# Editing a minibinder against an acetyltransferase

Picture a leucine near the end of a helix, its greasy side chain set between a lysine and an arginine. It belongs to our target, an acetyltransferase from Rhodospirillales bacterium TMPK1, which we faced with a 63-residue minibinder. Every structure here, and every gain, loss or tie, was computed rather than measured.

The target sequence: MGHVGVALAKAPRMRKKSAGRTTREAPMVIREARSDDARSLAELVTQLEHPATPAEIQQRLAVLPLGSVLVAETDTEIVGCLTLHVTPVLHRAGPVGRITMLIVREDMRGQGIGQALVEAAKQRFKLRGCVLAEVTSNLRLKPAHAFYERLGFRKTSWRFGKQLDA

The starting binder: MPYDIDLSLLTDEQARHLQEELVEAAEVLRRAARRGSRRAAEALERVIEQYEKLQREVGIPAQ

That leucine was target L127. Binder V23 and R30, on the second helix, and I48 and Y51, on the third, gathered around it. Binder E52 paired with target R124 and R128, while the binder's tail ran along target M28 and I30. Each trial altered the best design so far, which we will call the template.

## Y51F and Q55L

We began on the third helix, where Y51 rested on target L127, and Q55 lay against target R31 and hydrogen-bonded to R124. Predicted affinity fell sharply, and the model could not place the binder reliably. Both edits removed polar groups, perhaps a poor trade beside arginines.

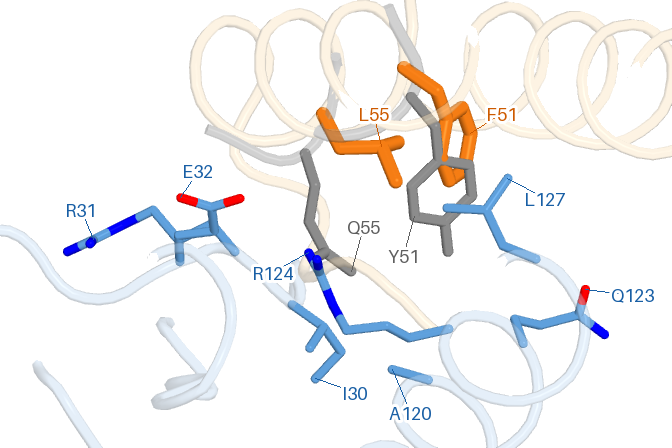
Q55L and Y51F, overlaid on the earlier pose near target R31, R124 and L127, with old side chains gray, new ones orange and target residues blue. In every panel, a dashed line is a polar contact in that particular model; the text goes by what most predictions agree on, which may be fewer bonds.

## Q55N and R56S

This trial shortened Q55 and also R56, which formed a salt bridge with target E32. Predicted binding was greatly reduced. N55 and S56 only grazed the target, probably lacking the reach to keep the hydrogen bond and salt bridge.

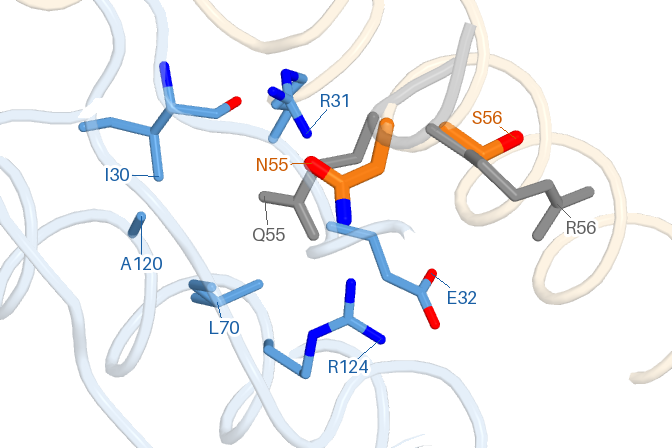
Q55N and R56S beside target R31, E32 and R124.

## I48S, I60V and A62G

Binder I48 leaned on target L127 and R128, while I60 and A62 made backbone hydrogen bonds to target I30 and M28, respectively. Shrinking all three was predicted to be very harmful. No dependable pose emerged, possibly because too much nonpolar surface had gone.

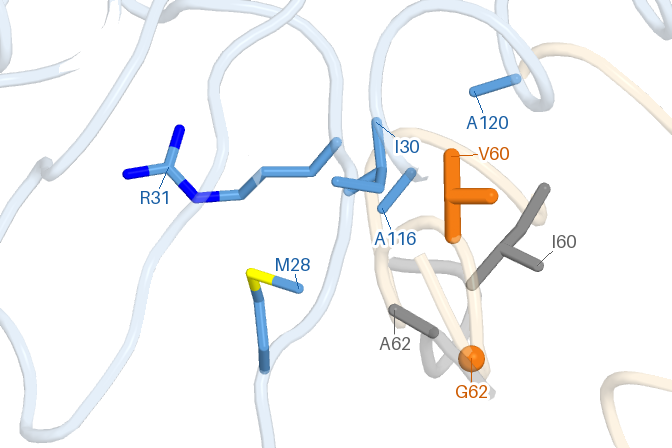
A62G and I60V, overlaid on the earlier pose near target M28 and I30.

## R30Q, E52R and A62R

Binder R30 hydrogen-bonded to the backbone of target L127, E52 paired with target R124 and R128, and A62 sat on target M28. The variant was far inferior by the score, with no convincing placement. E52R was a natural suspect, since it put positive charge where arginines had been.

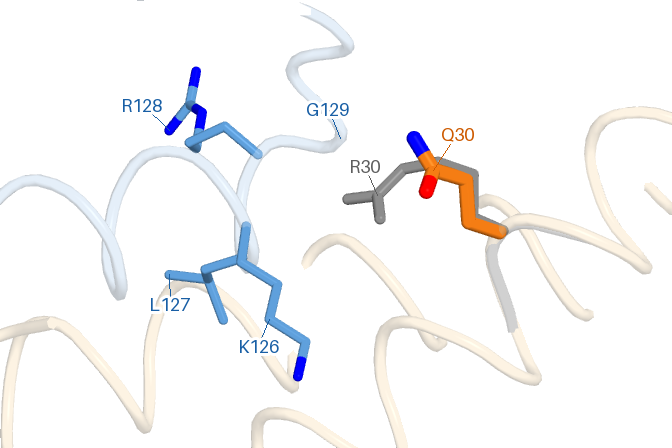
R30Q, overlaid on the earlier pose near target L127, R128 and G129.

## Q19N, E20D and Q55Y

Binder Q19 brushed target Q123, E20 had no lasting partner, and Q55 still contacted target R31 and R124. Predicted affinity rose, and this became the template.

Y55 lay against target I30 and R31, and its backbone hydrogen-bonded to that of E32. Binder A26 now met target L127, and Y51 gained packing and a hydrogen bond at target R124, although the I48 and E52 contacts with target R128 lapsed, as did R56's packing on E32. Since N19 and D20 only skimmed target Q123, the broad tyrosine ring was the likeliest contributor, but it was never tested alone.

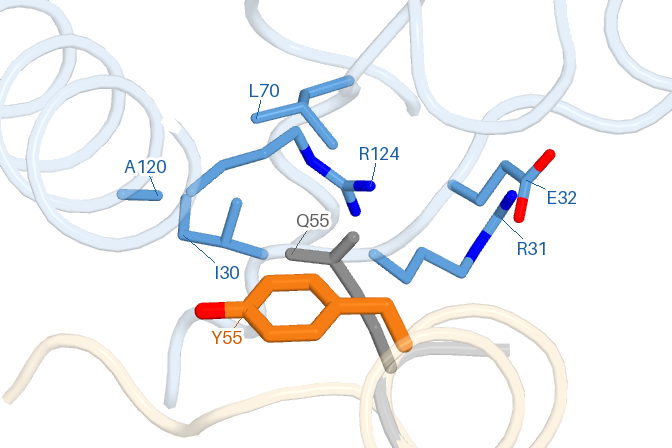
Q55Y near target I30, R31 and E32, with the old binder overlaid on the new pose.

## D4L, A26E and V47I

Binder D4 had no regular contact, A26 sat against target L127, and V47 just reached that leucine. Predicted binding was severely reduced, leaving no trustworthy pose. A glutamate pressed against leucine would plausibly be both crowded and deprived of water.

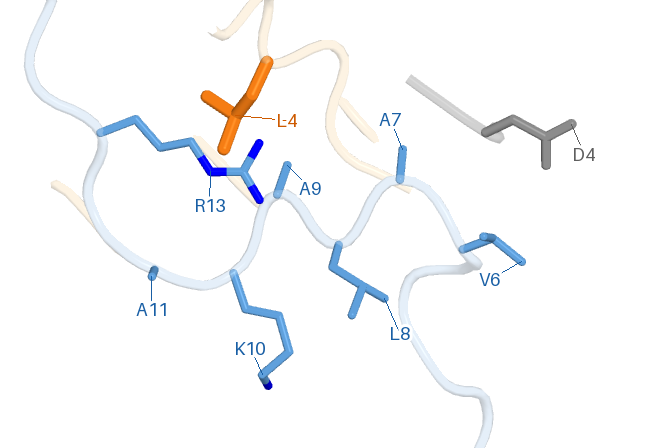
D4L, overlaid on the earlier pose near target residues V6 to A11.

## V23L, Y55H and E57H

Binder V23 rested on target K126 and L127, Y55 covered target I30 and R31, and E57 had no steady partner. Predicted affinity fell a long way. The binder shifted, and L23 traded target K126 for Q123. H55 kept the backbone bond to target E32 but left I30 and R31, suggesting that the smaller ring covered that strand less well.

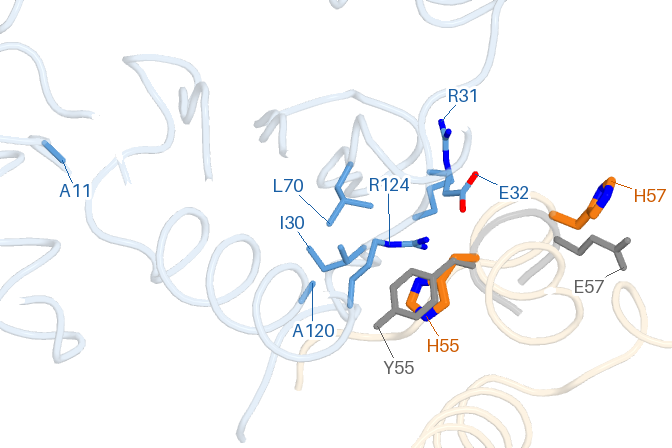
Y55H and E57H, with target I30, R31 and E32.

## R30Y and I60F

Besides bonding to the backbone of target L127, binder R30 lay along R128 and G129, while I60 paired with the backbone of target I30. The two aromatics were predicted to be strongly harmful, and the pose became uncertain. Tyrosine may have been unable to copy arginine's flexible approach to the helix end.

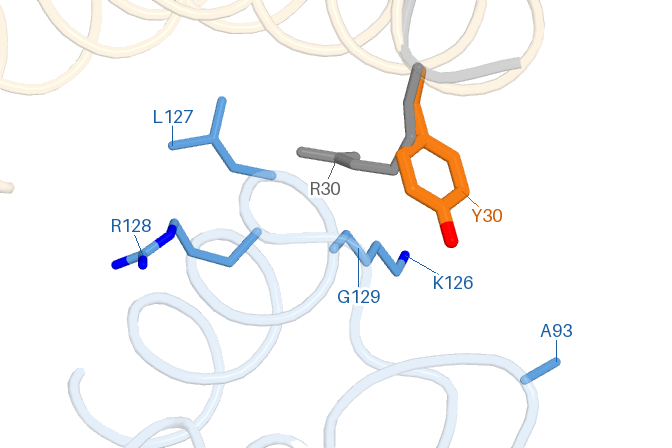
R30Y, overlaid on the earlier pose near target L127, R128 and G129.

## V23N and V47L

Both valines bordered target L127, V23 closely and V47 lightly. By the score, the variant was much inferior, and it had no reliable pose. A polar amide at position 23 may have spoiled the nonpolar cover over the leucine.

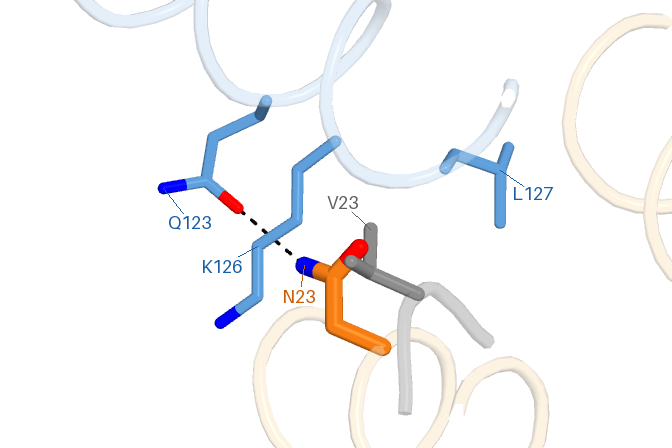
V23N beside target Q123, K126 and L127.

## A15D, L22F and R34L

Binder A15 had no consistent contact, L22 grazed target L127, and R34 grazed target A93 and G129. Predicted affinity fell steeply. F22 made only glancing contacts and L34 no steady ones, while the binder moved, parting A26 from target L127 and R30 from target R128. That movement may have outweighed new contacts made by E52 and Y55.

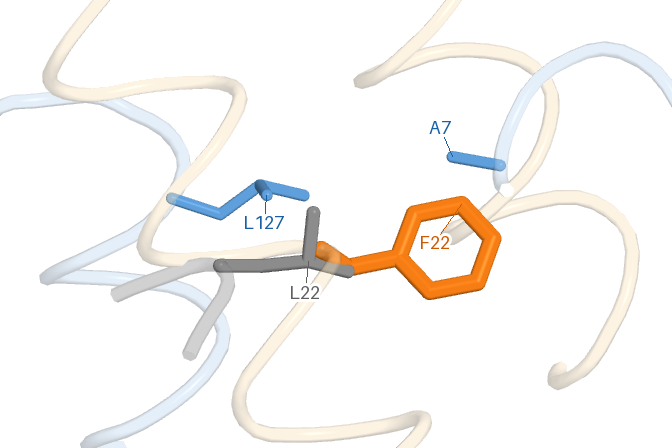
L22F with target A7 and L127.

## R34F and A62G

Binder R34 again lay at the fringe, and A62 touched target M28 through both packing and a backbone bond. Predicted binding was essentially unchanged, so the template stayed. The pose shifted and F34 found no partner, but G62 kept the backbone bond, which apparently mattered more than alanine's methyl group.

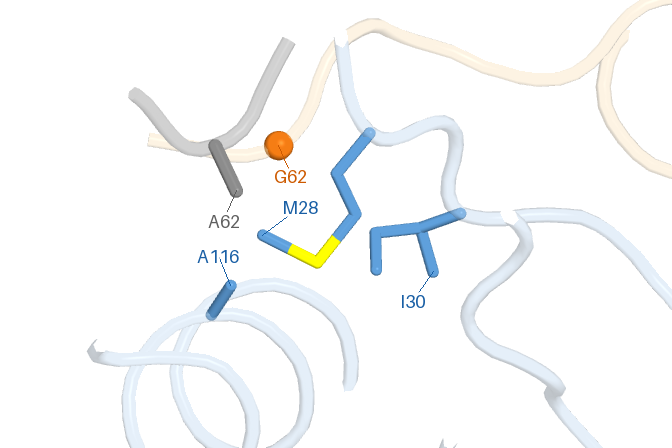
A62G near target M28, I30 and A116.

## I48L and E52A

Binder I48 contacted target L127, and E52 bridged to target R124 while sitting near the like-charged E32. This pair was predicted to be highly harmful. L48 still reached the leucine, but A52 could form no salt bridge, and Y51 lost its hydrogen bond. The bridge was probably worth more than relief from the repulsion.

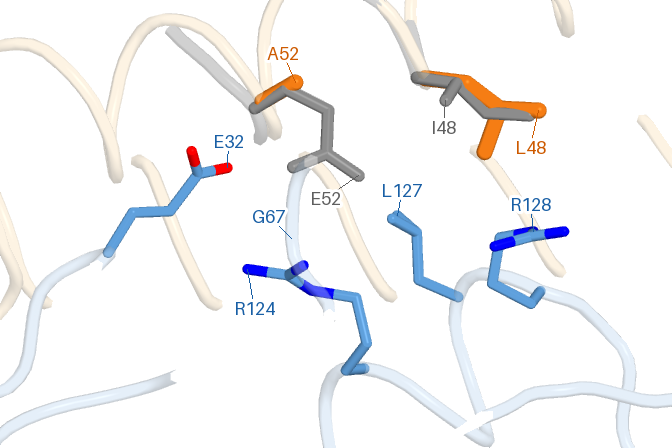
E52A and I48L among target E32, R124, L127 and R128.

## Y3F, L7H and E57M

None of these binder positions had a persistent target contact. Predicted binding was reduced. The pose shifted and the new residues found no partners either, so the contacts did not explain the loss.

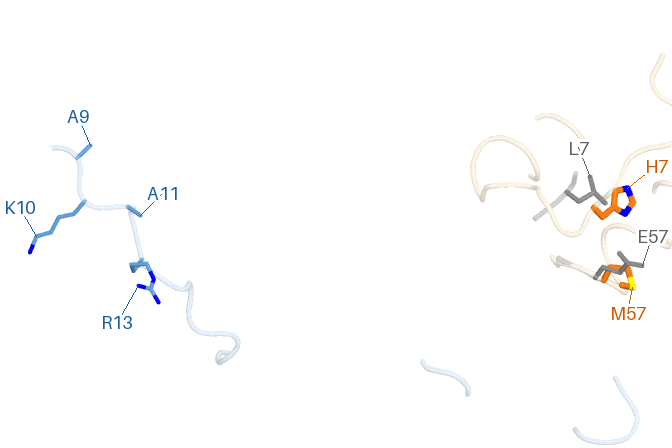
E57M and L7H, with target A9, K10, A11 and R13.

## A15V and A26G

Binder A15 was free of steady contacts, whereas A26 rested on target L127. Predicted affinity fell. G26 hardly reached the leucine, and in the shifted pose E52 exchanged target R124 for R128. Glycine may have cost both packing and helix stability.

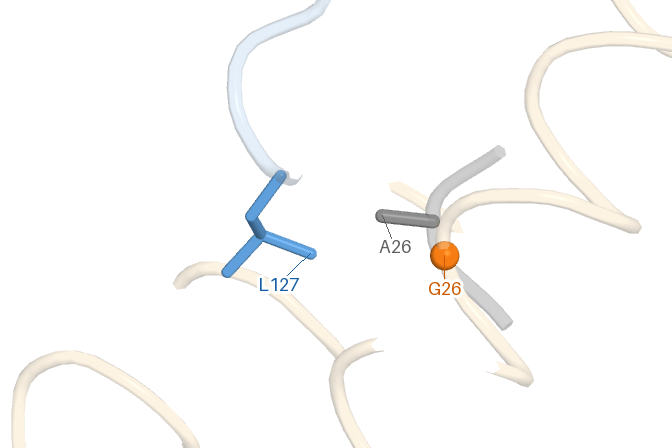
A26G beside target L127.

## D12A, I60T and A62L

Binder D12 had no regular partner, while I60 and A62 held the tail along target I30 and M28. The result was far inferior by the score, with no credible pose. Backbone bonds still need side chains that fit, and a more polar residue at 60 or a bulkier one at 62 may not have.

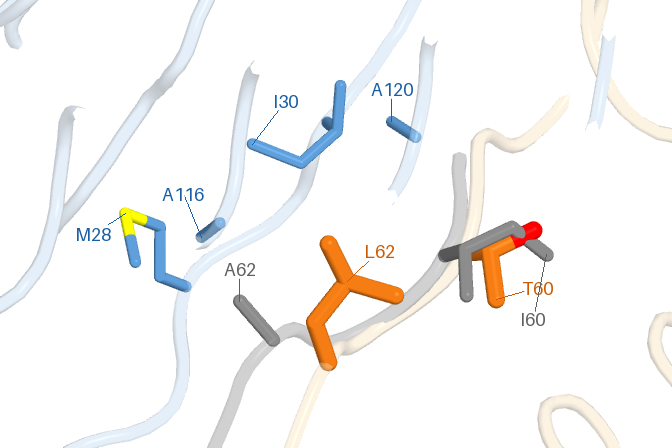
A62L and I60T, overlaid on the earlier pose near target M28 and I30.

## D6R and A15L

Neither binder D6 nor A15 contacted the target consistently. Predicted binding was improved, and both edits joined the template. R6 and L15 made no steady contacts either, and Y51 even lost its hydrogen bond to target R124. An effect on the binder's own helices was conceivable, but the interface offered no explanation.

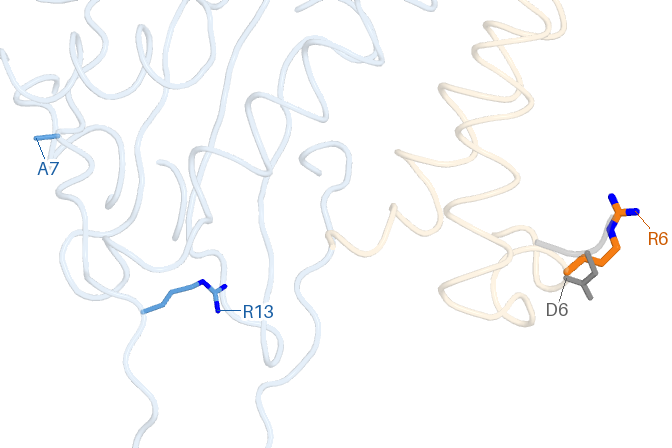
D6R with target A7 and R13.

## V23E and P61R

Binder V23 lay against target K126 and L127, and P61 skimmed target M28 and V29. Predicted affinity fell heavily. The binder adopted a different pose, with E23 paired to target R128 and R61 lacking a steady partner. The new salt bridge seemingly could not replace the packing on the leucine.

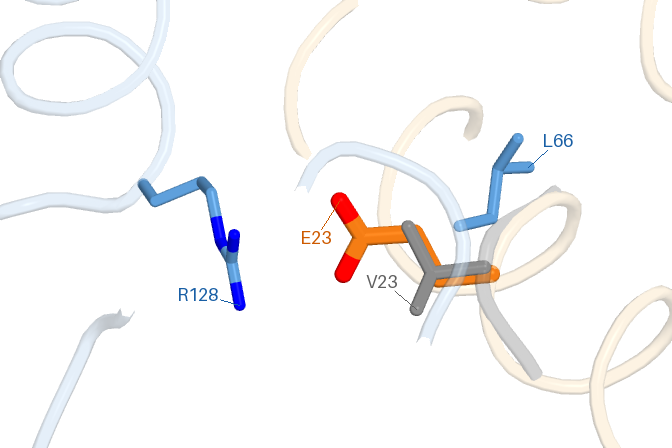
V23E near target L66 and R128, with the old binder overlaid on the new pose.

## I48E and E52R

Binder I48 was touching target L127 and R128, and E52 bridged to target R124. Predicted binding was drastically reduced, and no dependable pose remained. Charge beside the leucine and an arginine facing an arginine were both plausible causes.

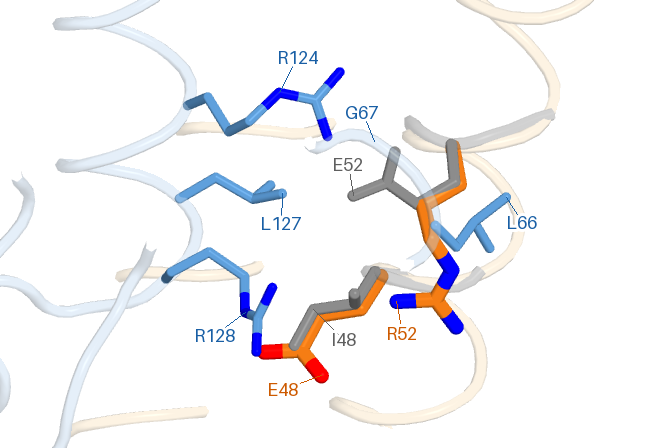
E52R and I48E, overlaid on the earlier pose near target R124, L127 and R128.

## What this target wants from a binder

The best design carried D6R, A15L, Q19N, E20D and Q55Y. It was far superior to the start by the score, and its interface was modelled with confidence.

Its sequence: MPYDIRLSLLTDEQLRHLNDELVEAAEVLRRAARRGSRRAAEALERVIEQYEKLYREVGIPAQ

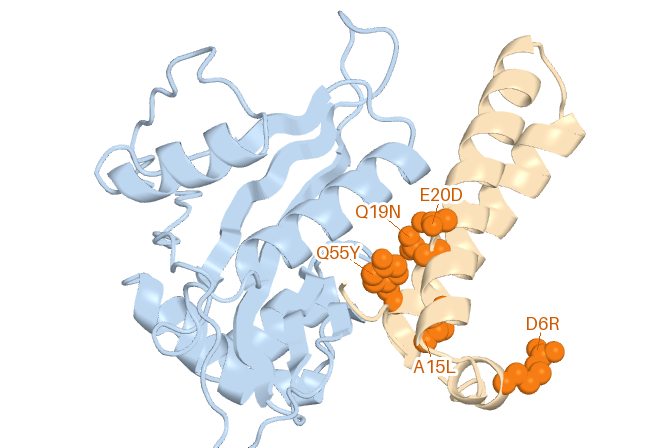
The final complex, with the target pale blue, the binder pale orange and side chains that differ from the start as orange spheres.

Because edits came in groups, the lessons for single positions are inferences. The predictions favor a close, largely nonpolar cover over target L127: valine at binder position 23, alanine at 26, isoleucine at 48 and tyrosine at 51. Beside it, they favor arginine at 30, reaching the backbone at the end of the target helix, and glutamate at 52, pairing with target R124.

Along the target strand, they favor tyrosine at binder position 55, spread over target I30 and R31. They also favor a tail that pairs backbone to backbone with target I30 and M28, with isoleucine at 60 and a small residue at 62.

They disfavor polar or charged replacements at binder positions 23, 26 and 48, loss or reversal of the charge at 52, and added bulk in the tail.